# Nanobody mutations against a DUF6471 domain-containing protein

The target was a DUF6471 domain-containing protein from Caulobacterales.

Target sequence: MTIPVTPVAAAPRVIQKVPVKAILKAELKRRDMTYADLVACLAAQGVTETEANLRNKISRGAFTAAFFIQCLTAIGCDVVQIRPSAPASQE

Starting nanobody, numbered sequentially along the chain: EVQLVESGGGLVQPGGSLTLSCAASGFTFSSYIMAWYRQAPGKKRELVAYIKTGGKPNYMKSVKGRFTISRDNAKNSVYLQMNSLRAEDTAVYYCAALKAGSITFYWGQGTLVTVSS

Predicted complex (target, then binder):
Amino acid sequence: MTIPVTPVAAAPRVIQKVPVKAILKAELKRRDMTYADLVACLAAQGVTETEANLRNKISRGAFTAAFFIQCLTAIGCDVVQIRPSAPASQE
Amino acid sequence: EVQLVESGGGLVQPGGSLTLSCAASGFTFSSYIMAWYRQAPGKKRELVAYIKTGGKPNYMKSVKGRFTISRDNAKNSVYLQMNSLRAEDTAVYYCAALKAGSITFYWGQGTLVTVSS
Repeated sequence: MTIPVTPVAAAPRVIQKVPVKAILKAELKRRDMTYADLVACLAAQGVTETEANLRNKISRGAFTAAFFIQCLTAIGCDVVQIRPSAPASQE
Repeated sequence: EVQLVESGGGLVQPGGSLTLSCAASGFTFSSYIMAWYRQAPGKKRELVAYIKTGGKPNYMKSVKGRFTISRDNAKNSVYLQMNSLRAEDTAVYYCAALKAGSITFYWGQGTLVTVSS
């Protein structure tokens, strides 16, 4: 017979689907990178974009998974969280 | 003529430290994003750290807390202090100069860092 361990679950954060646009913008913000900076980083990886095109693609969310990965790779993002991390406590 | 010349690479044991330096000439250093990239064998080149004039340094997650990028605009130089080195940090490290909003960029020739027992 084992004593049941009933952890009172930490109040779960309601996890909403995070669109890929929001992930990209968050990773840019974490790095203090502008879209102009991203243009330069993409160029260093062999991907040519204008700042205007880049802004339009990100604003409309009309970019491919391949473009999304190129952007993350270009800014040195080696880990992507699909669900945002919750603070340790939610009040 | 634009030149970026890296130095400071070498062989180091895990847990060790190295300082990479990059001396730049031939462009307006203060107006460029200075960056370190690395390329391990069989892998794509990846951004490790960058720093803008007057800006905060930025790092890839796997090196944050272990590596420190800095720049000295008076000496046209950028540095990468690498501490607590791990085998997975083994790569050729490249100094890069990038201009925001531009497709113009420059690379150095690279300096090899090997972290091995």

All structures and outcomes were computed predictions, untested by experiment.

## p.Lys99Phe

There was reason to expect that p.Lys99Phe left binding about as strong as in the starting design, which remained the parent. Both lysine and phenylalanine at this CDR3 position only grazed target Ala40, which probably explained the indifference.

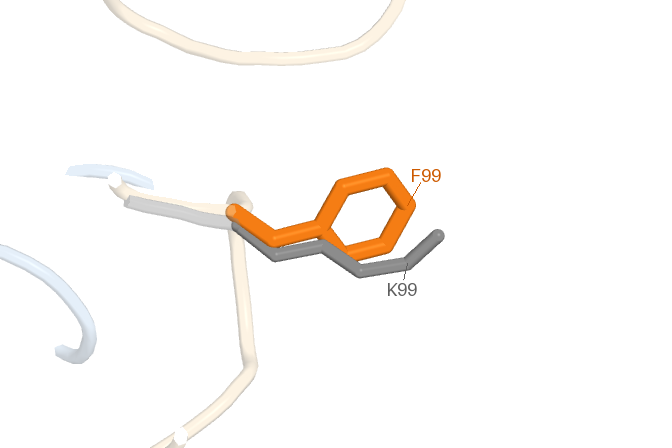
Close-up of p.Lys99Phe, with the old side chain gray and the new one orange; target residues, otherwise blue, were too distant to draw. Each close-up shows one of several predicted models, with close polar atoms joined by dashes; the text counts only contacts that most of the models share.

## p.Lys52His

The p.Lys52His variant looked, in prediction, like a far worse binder than the parent. In CDR2, Lys52 had rested against target Asp37 and formed a salt bridge with it. The variant could not be placed reliably, but histidine, shorter and mostly uncharged, presumably could not sustain that pairing.

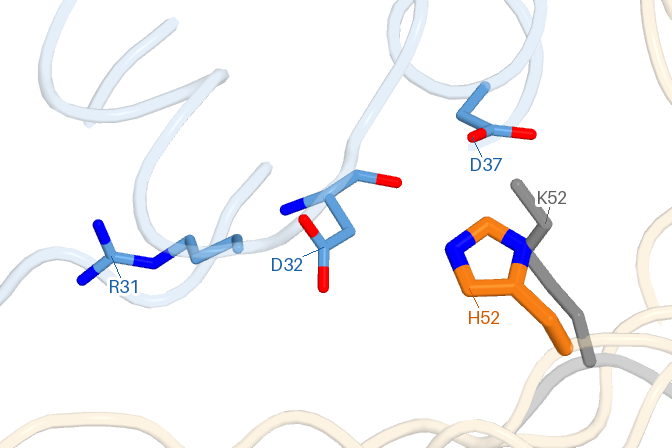
p.Lys52His overlaid on the parent's pose, with target Arg31, Asp32 and Asp37.

## p.Ala100Val and p.Gly101Tyr

The design with p.Ala100Val and p.Gly101Tyr showed far poorer predicted binding. Both CDR3 residues had met target Ala36, Ala100 by packing and Gly101 through a hydrogen bond between backbones. No dependable pose emerged, and this design alone could not separate the two mutations.

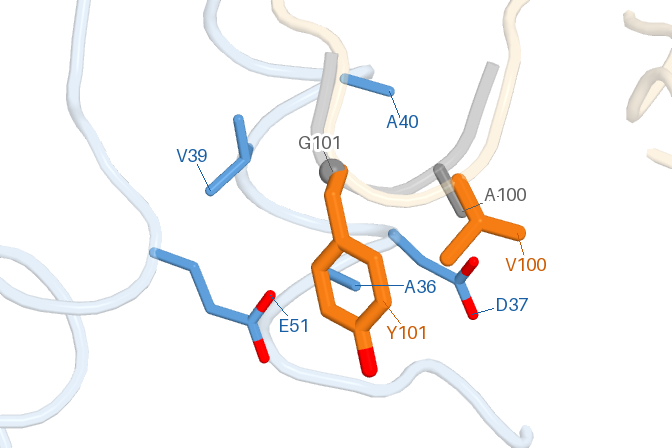
p.Ala100Val and p.Gly101Tyr on the parent's pose, with target Ala36, Asp37, Val39, Ala40 and Glu51.

## p.Phe105Trp

The change was p.Phe105Trp, and the predicted hold on the target was looser. In CDR3, Phe105 had lain against target Ala43 and Ala44. The larger indole may have fitted poorly against this helical surface, although its position was uncertain.

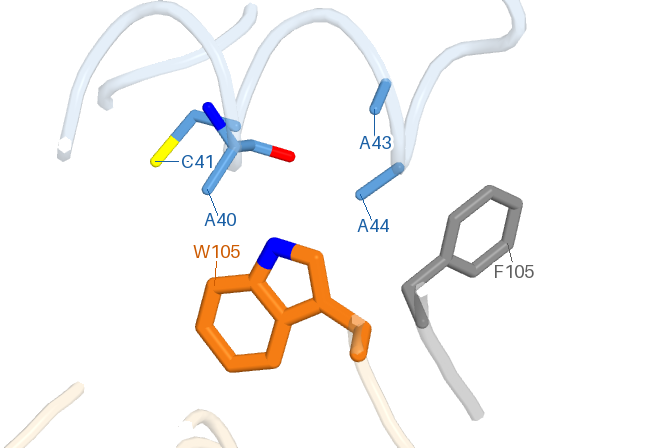
p.Phe105Trp beside target Ala40, Cys41, Ala43 and Ala44.

## p.Gly101Leu

In our computational screen, p.Gly101Leu was predicted to weaken binding greatly. Gly101 had hydrogen-bonded to the backbone of target Ala36, whereas the variant had no trustworthy pose. Glycine permits close approaches and unusual backbone angles, so a bulky side chain plausibly disrupted the loop, as tyrosine may have done earlier.

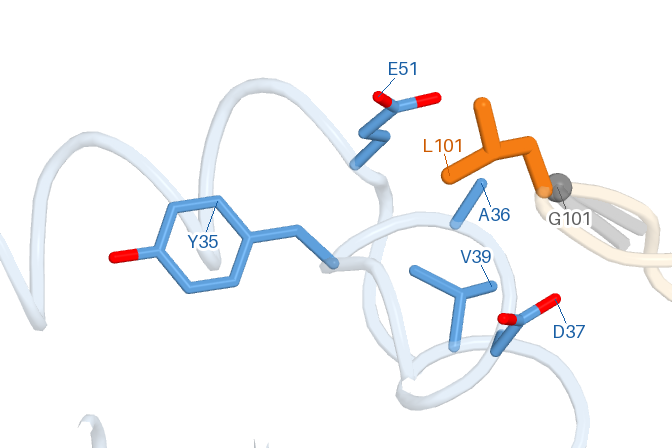
p.Gly101Leu on the parent's pose, near target Tyr35, Ala36 and Asp37.

## p.Tyr50His and p.Ala100Val

With p.Tyr50His and p.Ala100Val in place, the design was predicted to outperform the parent, and both were carried forward. In CDR2, Tyr50 had touched target Met33 and hydrogen-bonded to the backbone of target Arg31. His50 gave up that bond and packed against target Met33 and Ile75.

Val100 kept alanine's contact with target Ala36 and also reached Asp37, while binder Ile103 lost contact with target Thr48. Closer packing may have supplied the gain, but neither mutation could be credited alone.

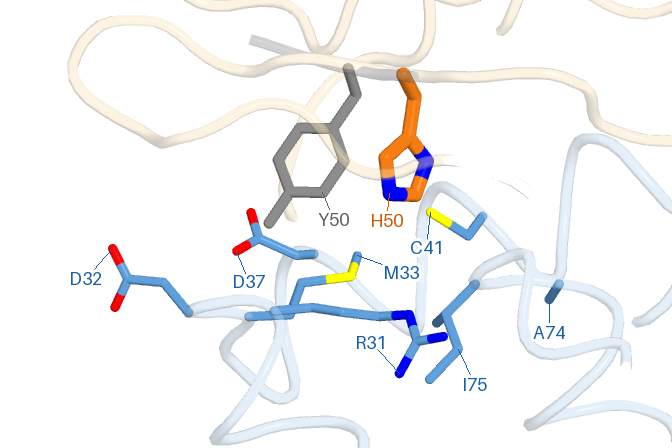
p.Tyr50His among target residues including Arg31, Met33 and Ile75.

## p.Val100His

There was reason to expect that p.Val100His made binding much weaker than in the new parent. Val100 had sat against target Ala36 and Asp37, and histidine could not be positioned with confidence. Its polar ring was perhaps too large for a site so near the helix.

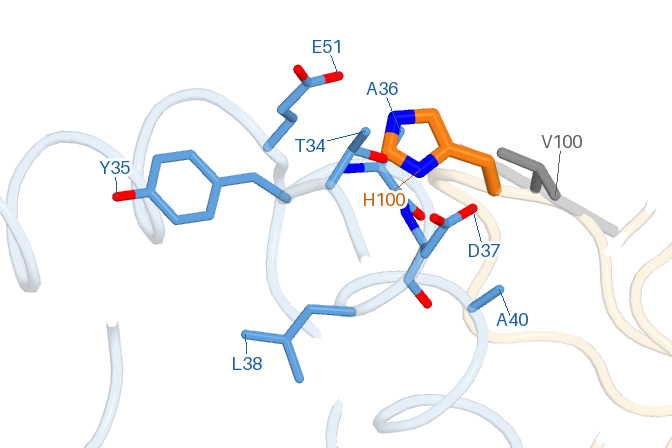
p.Val100His on the parent's pose, near target Ala36, Asp37 and Ala40.

## p.Ile33Asn and p.Val100Lys

The variant with p.Ile33Asn and p.Val100Lys looked like a far worse binder than the parent when modelled. Ile33, in CDR1, and Val100 had both packed against target Asp37, with Val100 also touching Ala36. Replacing compact hydrophobic groups with polar ones may have spoiled this packing, but the pose was unresolved and either mutation could have been responsible.

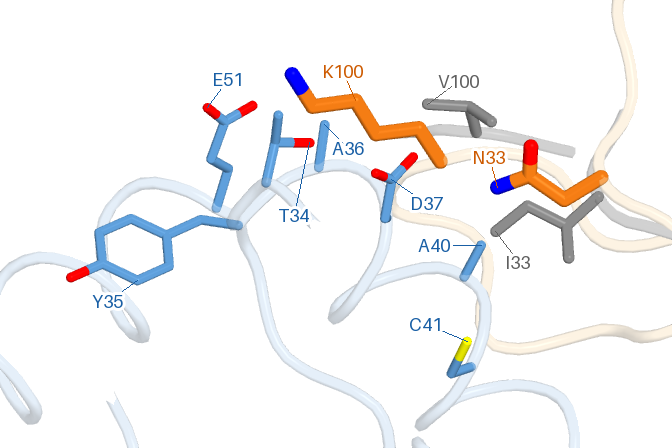
p.Ile33Asn and p.Val100Lys on the parent's pose, near target Ala36, Asp37 and Ala40.

## p.Ile33Trp and p.Asn58Asp

The design with p.Ile33Trp and p.Asn58Asp showed much poorer computed binding. Ile33 had touched target Asp37, while Asn58 in CDR2 had leaned on target Arg31 and hydrogen-bonded to its backbone. Tryptophan added bulk, and aspartate lacked asparagine's hydrogen-bond donor. Without a reliable pose or separate mutations, both explanations remained conjecture.

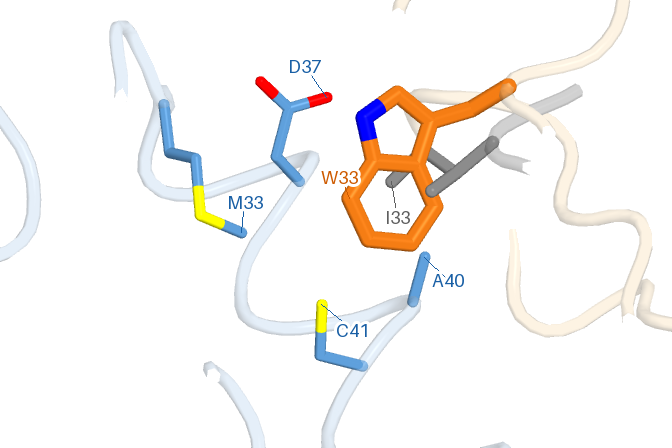
p.Ile33Trp with target Met33, Asp37, Ala40 and Cys41.

## p.Ile103Gln

The change was p.Ile103Gln, and the predicted hold was tighter, so this design became the parent. In CDR3, Ile103 had packed against target Ala43. Glutamine kept that contact, reached target Thr48 and hydrogen-bonded to the backbone of Glu49. Its longer, amide-tipped side chain apparently suited this target loop, outweighing the loss of contact between binder Val100 and target Asp37.

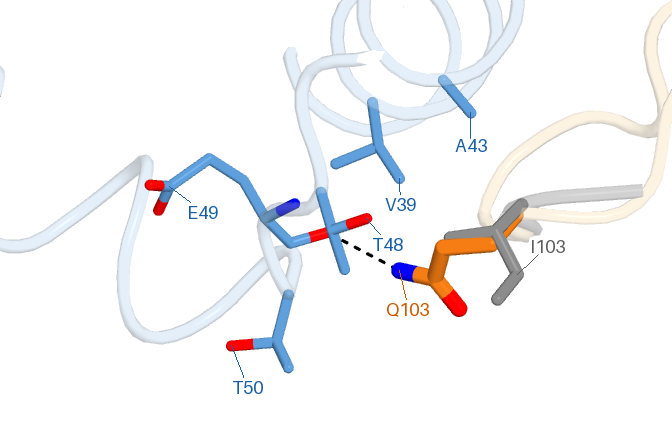
p.Ile103Gln with target Val39, Ala43, Thr48, Glu49 and Thr50.

## p.Ile33Val and p.Ser102Arg

In our computational screen, p.Ile33Val with p.Ser102Arg was predicted to weaken binding sharply. Ile33 had rested on target Asp37, while Ser102 in CDR3 had only brushed target Val39, Ala40 and Ala43. The variant gave no convincing pose. Valine may have lost packing, arginine may have crowded the loop, or both.

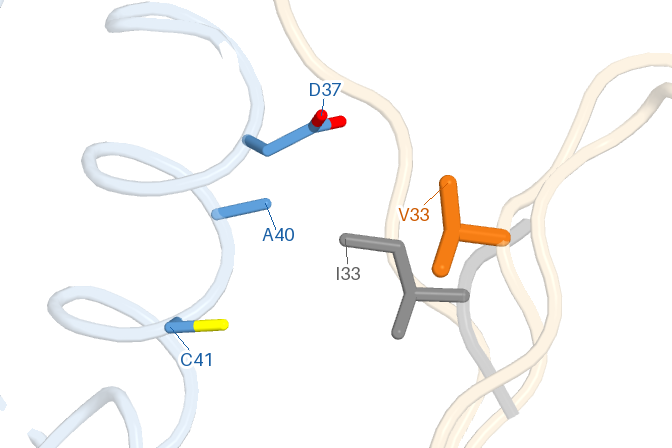
p.Ile33Val with target Asp37, Ala40 and Cys41.

## p.Val100Thr and p.Gln103Thr

When p.Val100Thr and p.Gln103Thr went ahead, the parent remained the better predicted binder. Thr100 kept the contact with target Ala36 and added packing and a hydrogen bond to Asp37. Thr103 still touched target Ala43 but no longer reached Thr48 or Glu49. Losing those loop contacts may have outweighed the new bond, though neither mutation was tested alone.

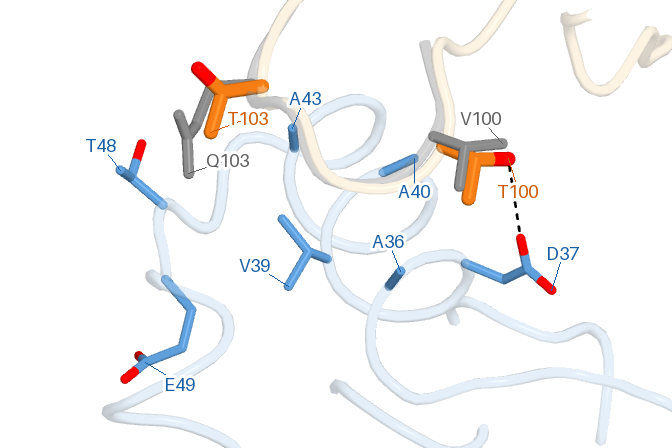
p.Val100Thr and p.Gln103Thr near target Ala36, Asp37, Ala43, Thr48 and Glu49.

## p.Ser102Phe

There was reason to expect that p.Ser102Phe made binding far weaker. Serine's faint contacts with target Val39, Ala40 and Ala43 did not explain so large a loss, and the variant's placement was uncertain. The loop perhaps needed a small residue here, a reading also consistent with the earlier arginine design.

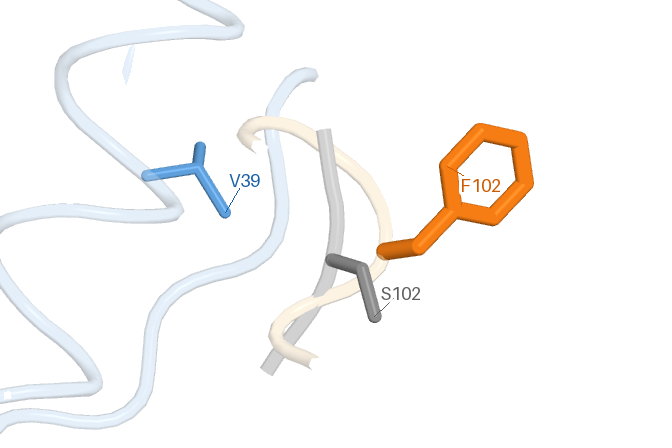
p.Ser102Phe on the parent's pose, beside target Val39.

## p.Asn58Gln

The modelled p.Asn58Gln variant looked like a worse binder than the parent. Glutamine still packed against target Arg31 and hydrogen-bonded to it, but no longer to its backbone. Binder Lys52 also lost its packing against target Asp37. The extra methylene probably moved the amide away from a favorable geometry.

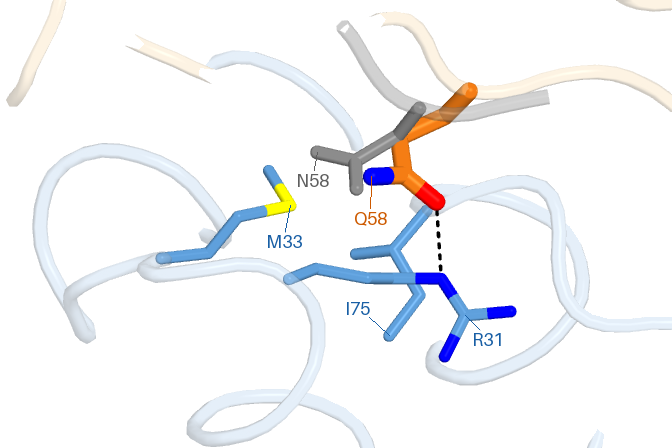
p.Asn58Gln with target Arg31, Met33 and Ile75.

## p.Leu98Arg

The p.Leu98Arg variant showed far poorer predicted binding. In CDR3, Leu98 had covered target Ala40, Cys41 and Ala44. Arginine kept only Ala40 of these and formed a salt bridge with target Asp37, and the pose shifted.

New contacts appeared, including binder Tyr37 with target Ala44 and binder Gln103 with target Val39. However, binder Ile33 and Lys52 stopped packing against target Asp37, and binder His50 left target Ile75. The added salt bridge apparently could not repay the disrupted packing.

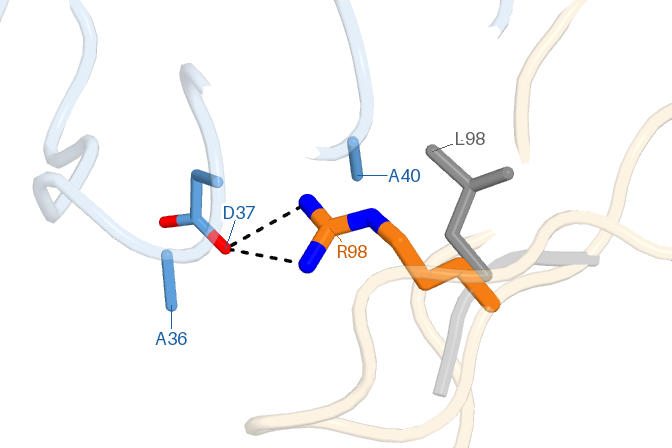
p.Leu98Arg, with the parent laid onto the new pose, beside target Ala36, Asp37 and Ala40.

## p.Phe105Val

The change was p.Phe105Val, and the predicted hold was tighter, so the mutation was kept. Valine preserved the contacts with target Ala43 and Ala44, and binder framework residue Trp107 regained its starting contact with Ala44. Together with the tryptophan design, this suggested that a compact side chain at position 105 let the helix sit more snugly.

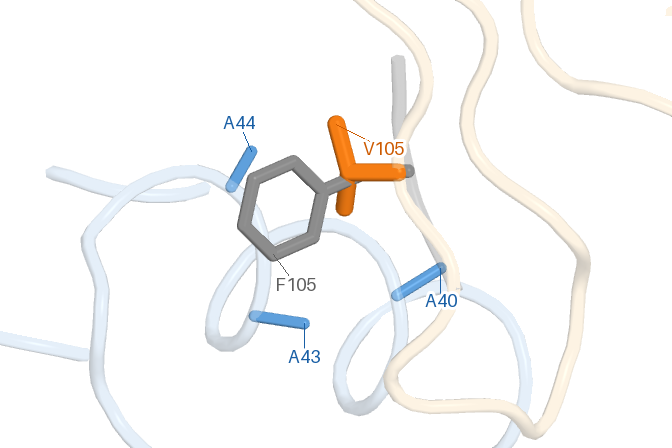
p.Phe105Val with target Ala40, Ala43 and Ala44.

## The final design and what the target favored

Best design overall: EVQLVESGGGLVQPGGSLTLSCAASGFTFSSYIMAWYRQAPGKKRELVAHIKTGGKPNYMKSVKGRFTISRDNAKNSVYLQMNSLRAEDTAVYYCAALKVGSQTVYWGQGTLVTVSS

It carried p.Tyr50His, p.Ala100Val, p.Ile103Gln and p.Phe105Val and ranked far above the start in predicted binding, with moderate confidence in its modelled interface.

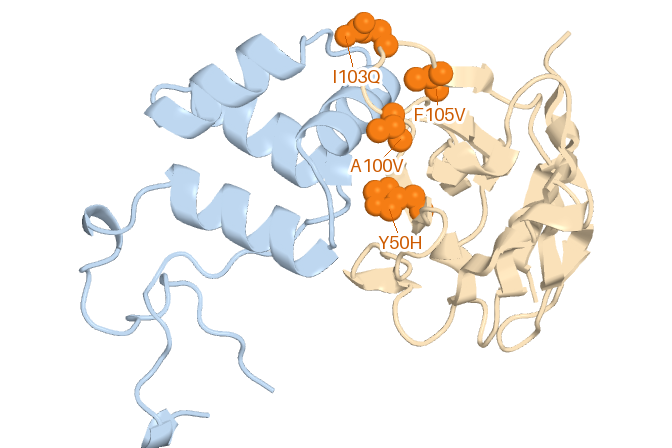
The final complex, with the target pale blue, the binder pale orange and side chains differing from the start as orange spheres.

The predictions favored aliphatic binder side chains along the target helix from Ala36 to Ala44: Ile33, Leu98, Val100 and Val105, with Gly101 allowing a backbone hydrogen bond. Nearby, binder His50 packed against target Met33 and Ile75, although its benefit was never isolated.

They also favored polar residues of suitable length: Lys52 for a salt bridge to target Asp37, and Asn58 and Gln103 for hydrogen bonds to the target backbone at Arg31 and Glu49, respectively. They argued against bulky residues at binder positions 100 to 102, tryptophan at 105, histidine at 52, a longer amide at 58, and trading the hydrophobic packing of Leu98 for a salt bridge.